The target is the putative invertase inhibitor from Platanus acerifolia.

Target sequence: ADIVQGTCKKVAQRSPNVNYDFCVKSLGADPKSHTADLQGLGVISANLAIQHGSKIQTFIGRILKSKVDPALKKYLNDCVGLYADAKSSVQEAIADFKSKDYASANVKMSAALDDSVTCEDGFKEKKGIVSPVTKENKDYVQLTAISLAITKLLGA

Starting minibinder sequence: MERFRARLVIRIDGREYELVVVVTPSGRLSIRLRRVFDPLRGYRIGGDEFDEFRRRIRAAAEGSLEALRRIYEEYRDEIIRRAREIVEEE

Computed backbone of the complex, before any changes:
């Protein structure tokens, strides 16, 4: 049986906001996922979150260099900082996965997830602005949520 | 350097929630009540009725988790009432 599909079934059951098809597609894009164990899948998802977060930072950087609405600038700069903090948290969580400290990995992945939610929520503070990164933030949250669910499957 | 984050485990009607507090790089405050492992369905604590609560949490943000819990406990009933109105019964 394919460990990716089996794990994504369990993840989607535990975490209703993780779409099963998203989980299978994301993990399956890494060829190593099909021969990984559960810990390995947790690390793969965490690495995907780092990659996606870096793309979000680059995207925001391009927006900030353009003629951006000044009203968005403050919130976009906050998001850059939040994703930098999130990247650090995920890097530490990967080390925790590798040392089998799944409780610590859980805490750090949760912190990263919260940073993404905080970025998105910031745009709701001012009328008339719309987040330019809603889809990207939702995808990031799913990737971190996959790793989070895996820590619980591993006993966290 | 780690930004301020606090997570307080809260039990409501036999279920565990988390009060999550984040102070952003620019100093803005995000406070959410959420189910464990279901963060997108959380309740963002805002609006005029929570202005004082948010101000006190913001002032205590770099303090202890105990200080944040004390402030939460003063507003517990209203927070729980509003969470029941927003977060689906489960």
């Amino acid at each position: 049986a394919d460990i990716v599909q089996g794990t994504c079934k369990k993840v989607a059951q535990r975490s209703p906001n993780v779409n099963y098809d998203f989980c299978v597609k994301s993990l399956g894009a890494d060829p190593k996922s099909h021969t990984a164990d559960l810990q390995g899948l947790g690390v793969i998802s965490a690495n995907l979150a780092i990659q996606h977060g870096s793309k979000i930072q680059t995207f925001i950087g391009r927006i900030l260099k353009s003629k951006v609405d000044p009203a968005l600038k403050k919130y976009l700069n906050d998001c850059v900082g939040l994703y930098a903090d999130a990247k650090s948290s995920v890097q530490e969580a990967i080390a925790d996965f590798k040392s089998k400290d799944y409780a610590s990995a859980n805490v750090k992945m949760s912190a990263a997830l919260d940073d993404s939610v905080t970025c998105e929520d910031g745009f709701k503070e001012k009328k008339g602005i719309v987040s330019p990164v809603t889809k990207e933030n939702k995808d990031y949250v799913q990737l971190t949520a996959i790793s989070l669910a895996i820590t619980k499957l591993l006993g966290a | 350097m780690e930004r301020f984050r606090a997570r307080l485990v809260i039990r409501i009607d036999g279920r565990e929630y988390e009060l999550v507090v984040v102070v952003t790089p620019s100093g803005r405050l995000s406070i959410r009540l959420r189910r464990v492992f279901d963060p997108l369905r959380g309740y963002r604590i805002g609006g005029d009725e929570f202005d004082e609560f948010r101000r006190r949490i913001r002032a205590a943000a770099e303090g202890s988790l105990e200080a944040l819990r004390r402030i939460y406990e003063e507003y517990r009933d209203e927070i729980i009432r509003r969470a029941r109105e927003i977060v689906e019964e489960e």

All structures here are model-generated, and every effect on binding is predicted from them rather than measured.

## L8I/V22I/R32K

What do three conservative mutations in the binder's strands, L8I/V22I/R32K, do? The modelled interaction is about as strong as before, so the starting design remains the incumbent, the best so far. Position 8 makes no steady contact either way. I22 adds target D114 to its contact with T118, while K32 keeps the salt bridge to target D121 but gives up V117.

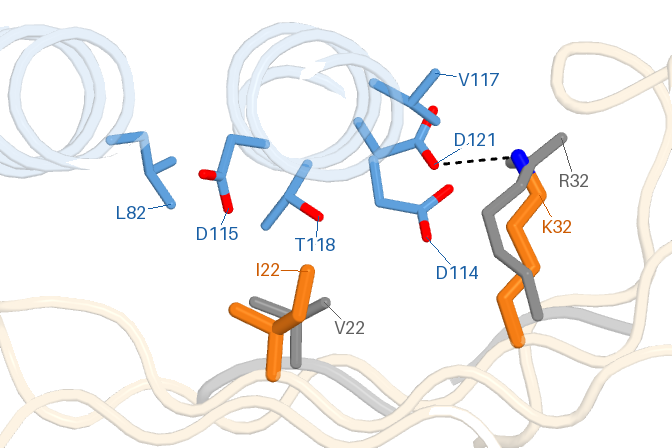
V22I and R32K near target D114, V117, T118 and D121, with old side chains gray, new ones orange and target residues blue. These views use one predicted model apiece and draw its polar contacts as dashes; the text goes by what most predictions agree on, which may be fewer bonds.

## E2V

What about E2V, in the binder's opening loop? It is computed to be favorable, and this design becomes the incumbent. The glutamate had no steady partner, whereas valine rests against target D85, and binder R5 gains a salt bridge to the same aspartate. Both the added packing and the removal of a negative charge near an acidic surface plausibly help.

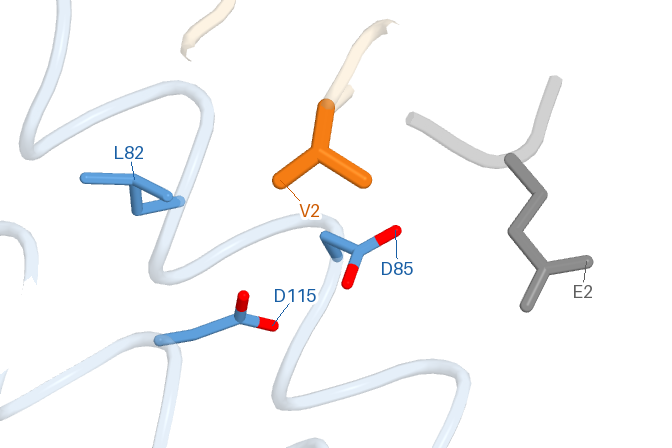
E2V near target L82, D85 and D115, with the old binder laid onto the new pose.

## R7W/R28E/F37W

How do two tryptophans and a charge reversal, R7W/R28E/F37W, fare? By the model, the design is about as likely to bind, and the incumbent stays. On strand 3, E28 trades arginine's salt bridges with target D78 and E125 for one with K74, which may offset its closeness to the like-charged E125. Position 7 moves from target S110 to V107, and loop position 37 loses target K152.

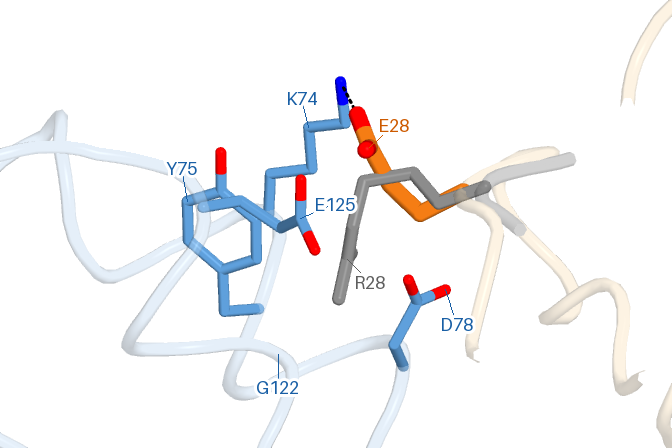
R28E among target K74, Y75, D78 and E125.

## L29H/R34N/F37Y

What follows from L29H/R34N/F37Y, in strand 3 and the next loop? The modelled interaction gets far weaker, and the design is dropped. N34 offers target D114 a hydrogen bond where arginine made a salt bridge, while Y37 keeps target K152 and adds N106. The lost charge pair is one suspect. Position 29 hardly meets the target, but histidine there could disturb the binder's own fold.

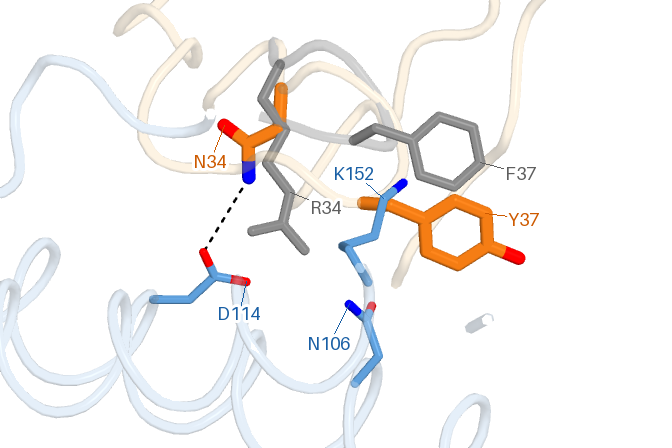
F37Y and R34N with target N106, D114 and K152, the old binder overlaid on the new pose.

## R7T

Does R7T, alone on strand 1, make a difference? It is computed to be roughly neutral and is not kept. Arginine lay against target S110, and the shorter threonine has no lasting contact, so that packing appears dispensable.

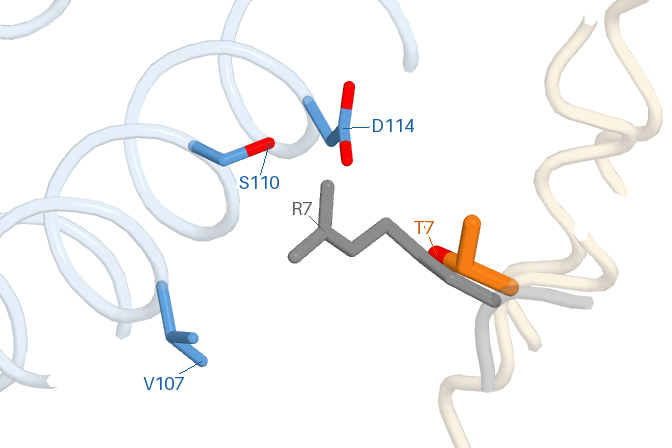
R7T beside target V107, S110 and D114.

## R7V/L68A

And if a valine there comes with a mutation in helix 2, as R7V/L68A? This design is less likely to bind, by the model, so the incumbent holds. Neither new residue steadily touches the target, and elsewhere binder V2 and R5 let go of target D85 and A111, respectively. Since threonine at position 7 was tolerated, L68A may be acting indirectly through the binder's internal packing, though it is not tested alone.

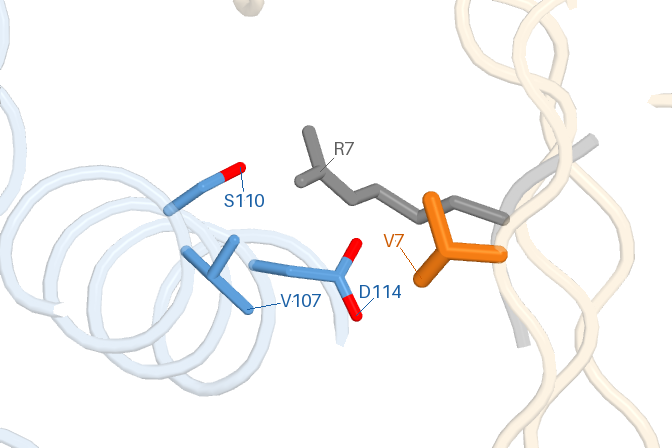
R7V with target V107, S110 and D114.

## E18I/V20N

Suppose strand 2 carries E18I/V20N: what happens? The modelled interaction gets stronger, giving a new incumbent. I18 meets target V107, a hydrophobic match where glutamate had no steady partner. Position 20 moves from target D114 to A111, and the whole pose shifts. The new nonpolar contact is an appealing explanation, but the credit belongs to the pair.

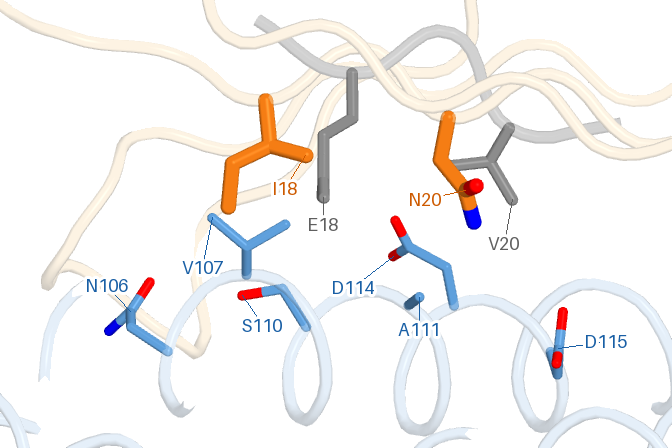
V20N and E18I near target V107, A111 and D114, the old binder superimposed on the new pose.

## V2K/P25N

What is the effect of two loop mutations, V2K/P25N? They are computed to be unfavorable and are discarded. V2 had been nestled against target L82 and D85, and lysine holds neither, despite a charge that might suit the aspartate. N25 replaces proline's packing against target D78 with hydrogen bonds to N77 and D78. The lost valine contacts seem the likelier cost, given the effect of E2V alone.

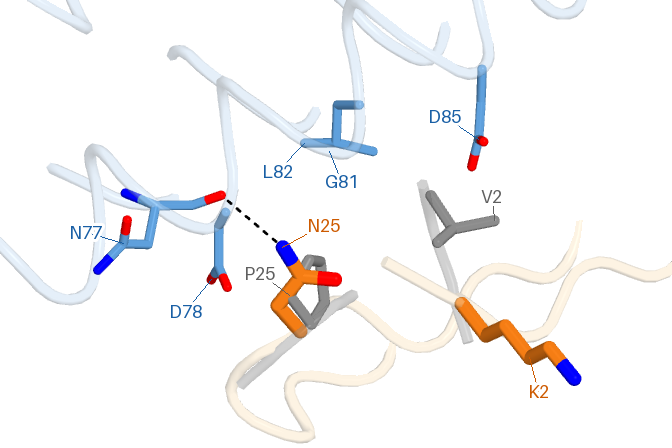
P25N and V2K alongside target N77, D78, L82 and D85.

## R5Y/R7D/R28I

What if three strand arginines are replaced at once, in R5Y/R7D/R28I? Binding becomes far less likely, by the model, and the incumbent stands. Y5 forfeits the salt bridges to target D85 and D115. I28 lies against target Y75, G122 and E125 but cannot pair with D78 or E125, and D7 sits near the like-charged target D114. The pose shifts as well, perhaps because so much charge complementarity is gone.

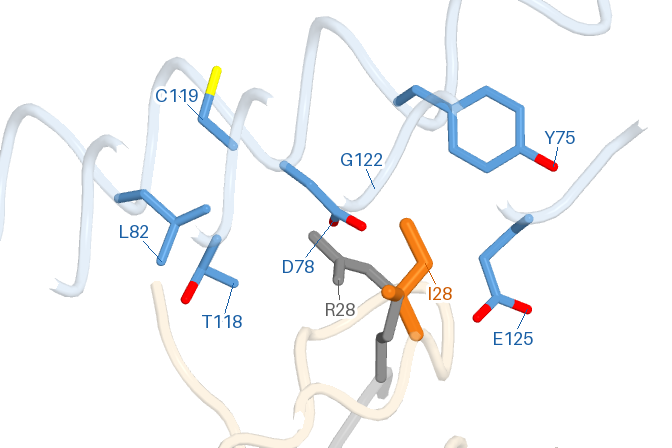
R28I surrounded by target Y75, D78, G122 and E125.

## R7D/T24A/R32E

How does the same aspartate do in different company, R7D/T24A/R32E? The combination is computed to be favorable and becomes the incumbent. D7 only grazes the target, and A24 on strand 2 still touches target D78 without threonine's hydrogen bond. E32 loses arginine's salt bridge and sits near the like charges of target D114 and D121. These contacts do not explain the gain, although binder R5 does pick up target A111 and a salt bridge to D114.

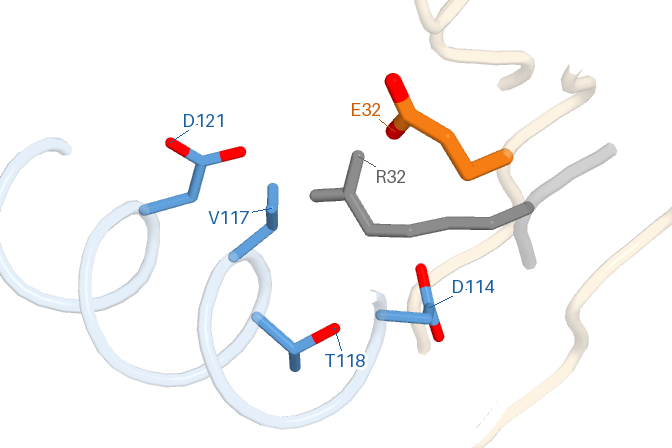
R32E facing target D114, V117, T118 and D121.

## M1V/N20R/D38G

Where does M1V/N20R/D38G lead? The modelled interaction is essentially unchanged, and none of the three is kept. R20 forms a salt bridge with target D114 as binder R5 loses its own, so one arginine may simply be replacing another. In the loops, V1 trades methionine's packing against target A84 and D85 for a backbone hydrogen bond to G81, and the backbone of G38 bonds to target K152.

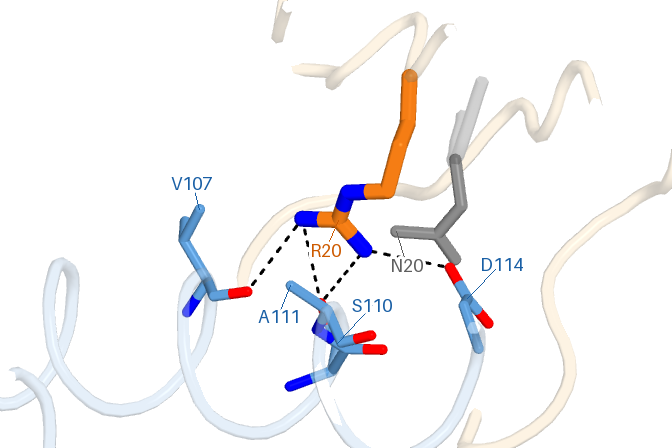
N20R near target V107, S110, A111 and D114.

## R5F/D7I/N20F

What does a more hydrophobic face on strands 1 and 2, R5F/D7I/N20F, bring? The modelled interaction gets weaker, and the design is set aside. All three side chains find target partners: F5 meets A111, I7 meets V107, and F20 covers S110, A111 and D114. That packing apparently cannot repay the loss of R5's salt bridges to target D85, D114 and D115 and N20's hydrogen bond to target S110.

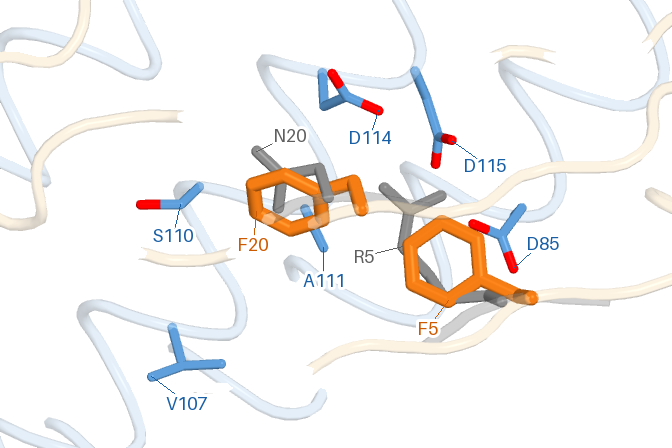
R5F and N20F with target D85, S110, A111, D114 and D115.

## D7I/E32L/F37D

What if two acids leave the strands and one enters a loop, as in D7I/E32L/F37D? The design is slightly more likely to bind, by the model, and takes over as incumbent. I7 reaches target V107, and L32 lies against target D114 and V117 without glutamate's repelling charge. D37 largely gives up phenylalanine's contacts with target R14 and K152, which may limit the gain.

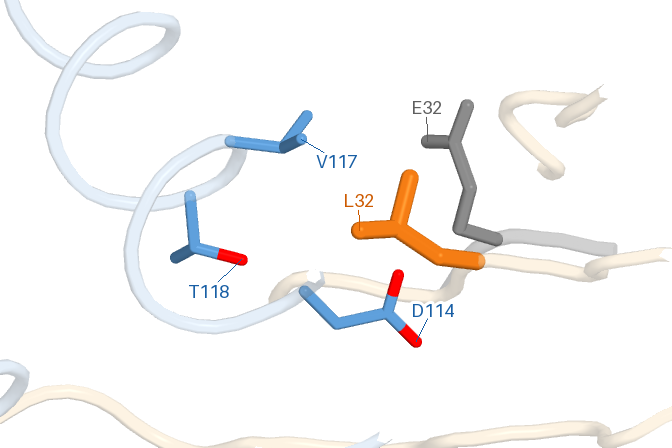
E32L next to target D114, V117 and T118.

## I18S/R28Y/D38H

How does I18S/R28Y/D38H compare? It is computed to be strongly unfavorable, leaving the incumbent in place. S18 loses the hydrophobic contact with target V107. Y28 preserves arginine's packing but neither its salt bridge to target D78 nor its hydrogen bond to the backbone of target T118. Loop position 38 is peripheral before and after, so the other two mutations probably account for the drop.

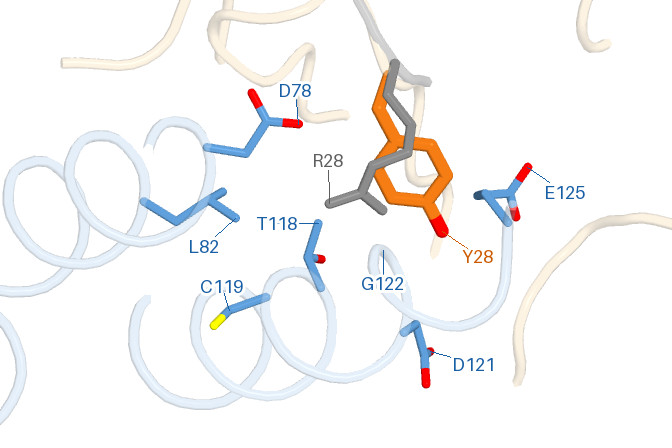
R28Y among target D78, T118, G122 and E125.

## I18A/P25R

What about a smaller strand residue with a larger loop residue, I18A/P25R? By the model, binding is less likely, and the pair is not kept. R25 reaches target V80 and G81, and its backbone bonds to target D78. A18, like serine before it, loses target V107, which again suggests that position 18 benefits from hydrophobic bulk. A cost from replacing proline cannot be excluded.

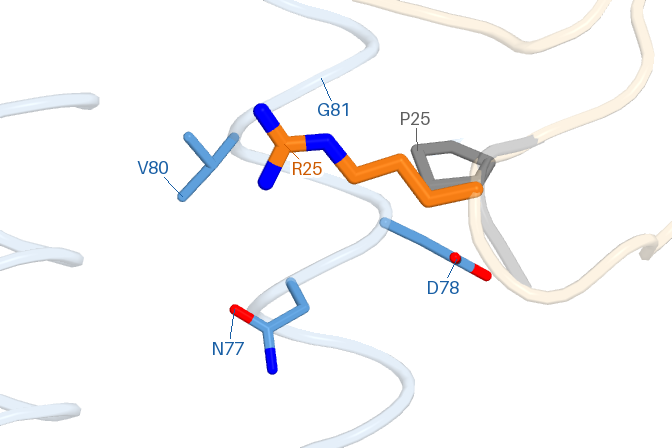
P25R beside target D78, V80 and G81.

## N20V/L32R

What happens when N20V/L32R restores two starting residues? The modelled interaction gets weaker, so N20 and L32 stay. V20 loses asparagine's hydrogen bond to target D114. R32 gains a hydrogen bond to target T118 and a salt bridge to D121, but binder R44 loses its own bridge to D121, and binder R5 its bridge to target D115. The added arginine may be competing for a partner already taken.

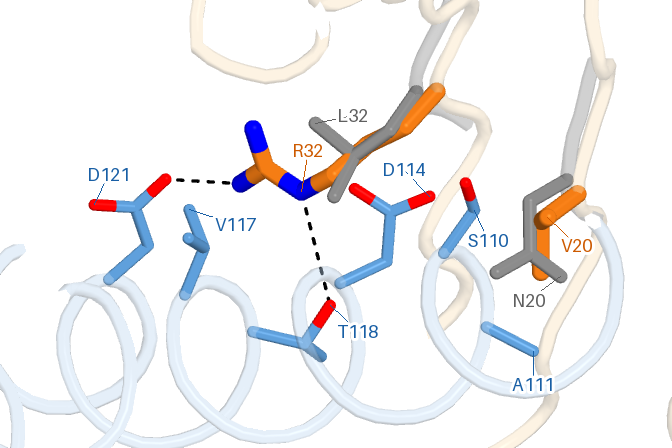
L32R and N20V near target D114, V117, T118 and D121.

## A24T/P25S/R34F

And two hydroxyl groups plus an aromatic ring, A24T/P25S/R34F? This design is far less likely to bind, by the model, and is dropped. T24 and S25 both hydrogen-bond to target D78. F34 touches target S110 and D114 but cannot form arginine's salt bridge, and binder I18 slips off target V107. Both designs that replace R34 fall steeply, which points to its charge pair with target D114 without isolating it.

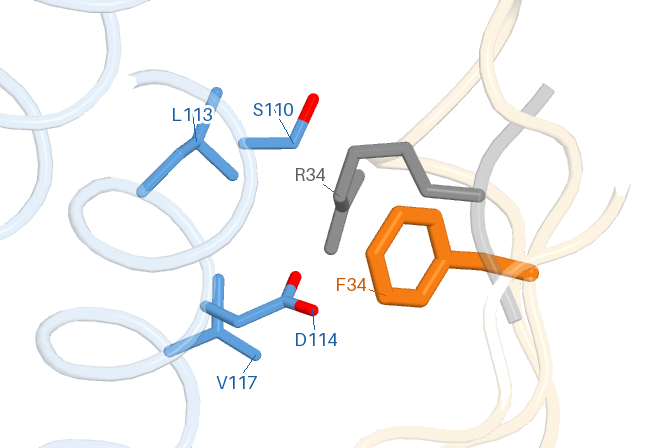
R34F with target S110, L113 and D114.

## D37Q

Does the single loop mutation D37Q matter? Its computed effect is negligible, and the incumbent keeps D37. Aspartate only brushed target K152, whereas glutamine hydrogen-bonds to target R14 through both backbone and side chain. Such bonds at the edge of an interface may do little more than replace bonds to water.

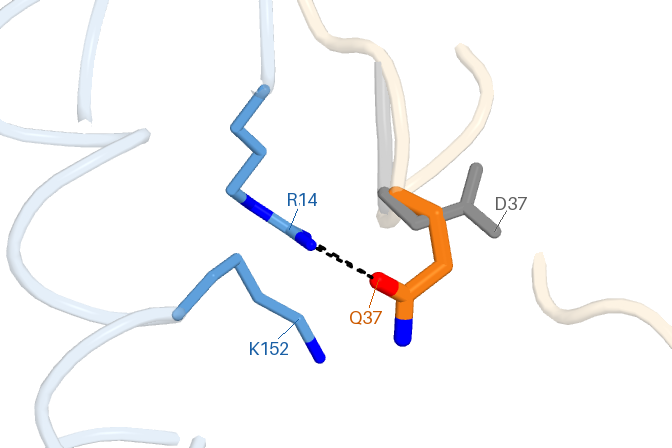
D37Q near target R14 and K152.

## P25N/R44F

What comes of P25N/R44F, in a loop and strand 4? The modelled interaction holds about level, so the incumbent remains. F44 exchanges a salt bridge with target D121 for packing against V117 and D121, and removes a positive charge near target K124, plausibly an even trade. N25 keeps little of proline's contact with target D78, which suggests that contact is not essential.

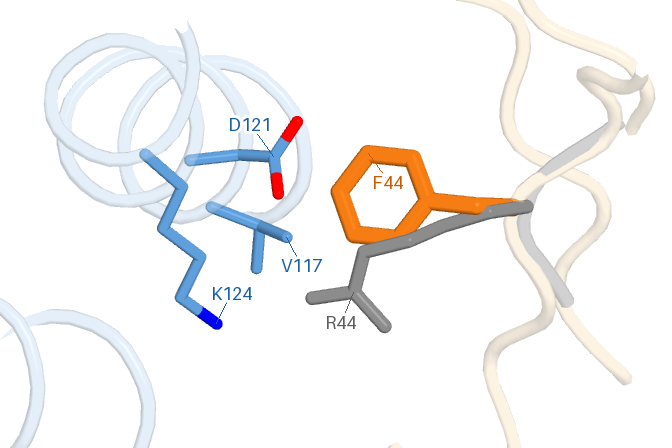
R44F alongside target V117, D121 and K124.

## What the predictions favor

The best design overall is the incumbent established by D7I/E32L/F37D. It differs from the start by E2V/R7I/E18I/V20N/T24A/R32L/F37D, its modelled interaction is far stronger, and its interface is predicted with confidence.

Its sequence: MVRFRAILVIRIDGREYILNVVVAPSGRLSILLRRVDDPLRGYRIGGDEFDEFRRRIRAAAEGSLEALRRIYEEYRDEIIRRAREIVEEE

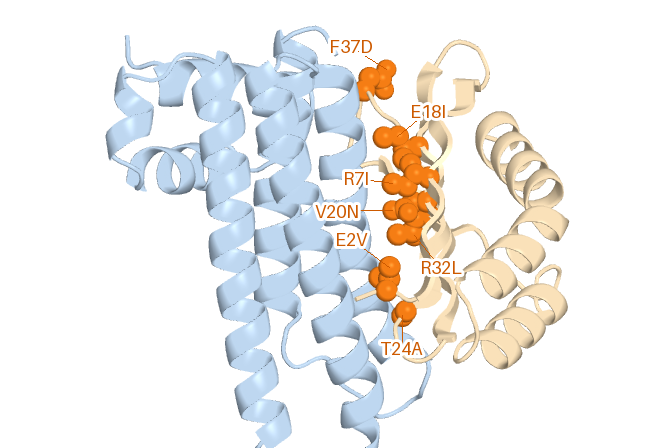
The whole final complex, with the target pale blue, the binder pale orange and side chains that differ from the start as orange spheres.

The target presents a largely helical, acidic surface, and the predictions favor arginines at particular places across it: binder R5 for target D85 and D115, binder R28 for target D78, and binder R34 for target D114. Every design that puts an uncharged residue at one of these positions fares worse, though always alongside other mutations. Glutamate at 28 is tolerated in one combination, perhaps because it pairs with target K74.

Between those charges, the predictions favor aliphatic side chains. Binder V2 against target L82 and D85 is the only gain shown by a single mutation. Grouped mutations support binder I18 against target V107 and, more modestly, binder L32 against target V117, along with a polar residue at 20 that can bond to target D114. Binder positions 7 and 37 accept varied chemistry.

The changes to avoid, by the model, are trading the key arginines for uncharged side chains, shrinking position 18, and adding positive charge merely because the target is acidic, as with lysine at 2 or arginine at 32.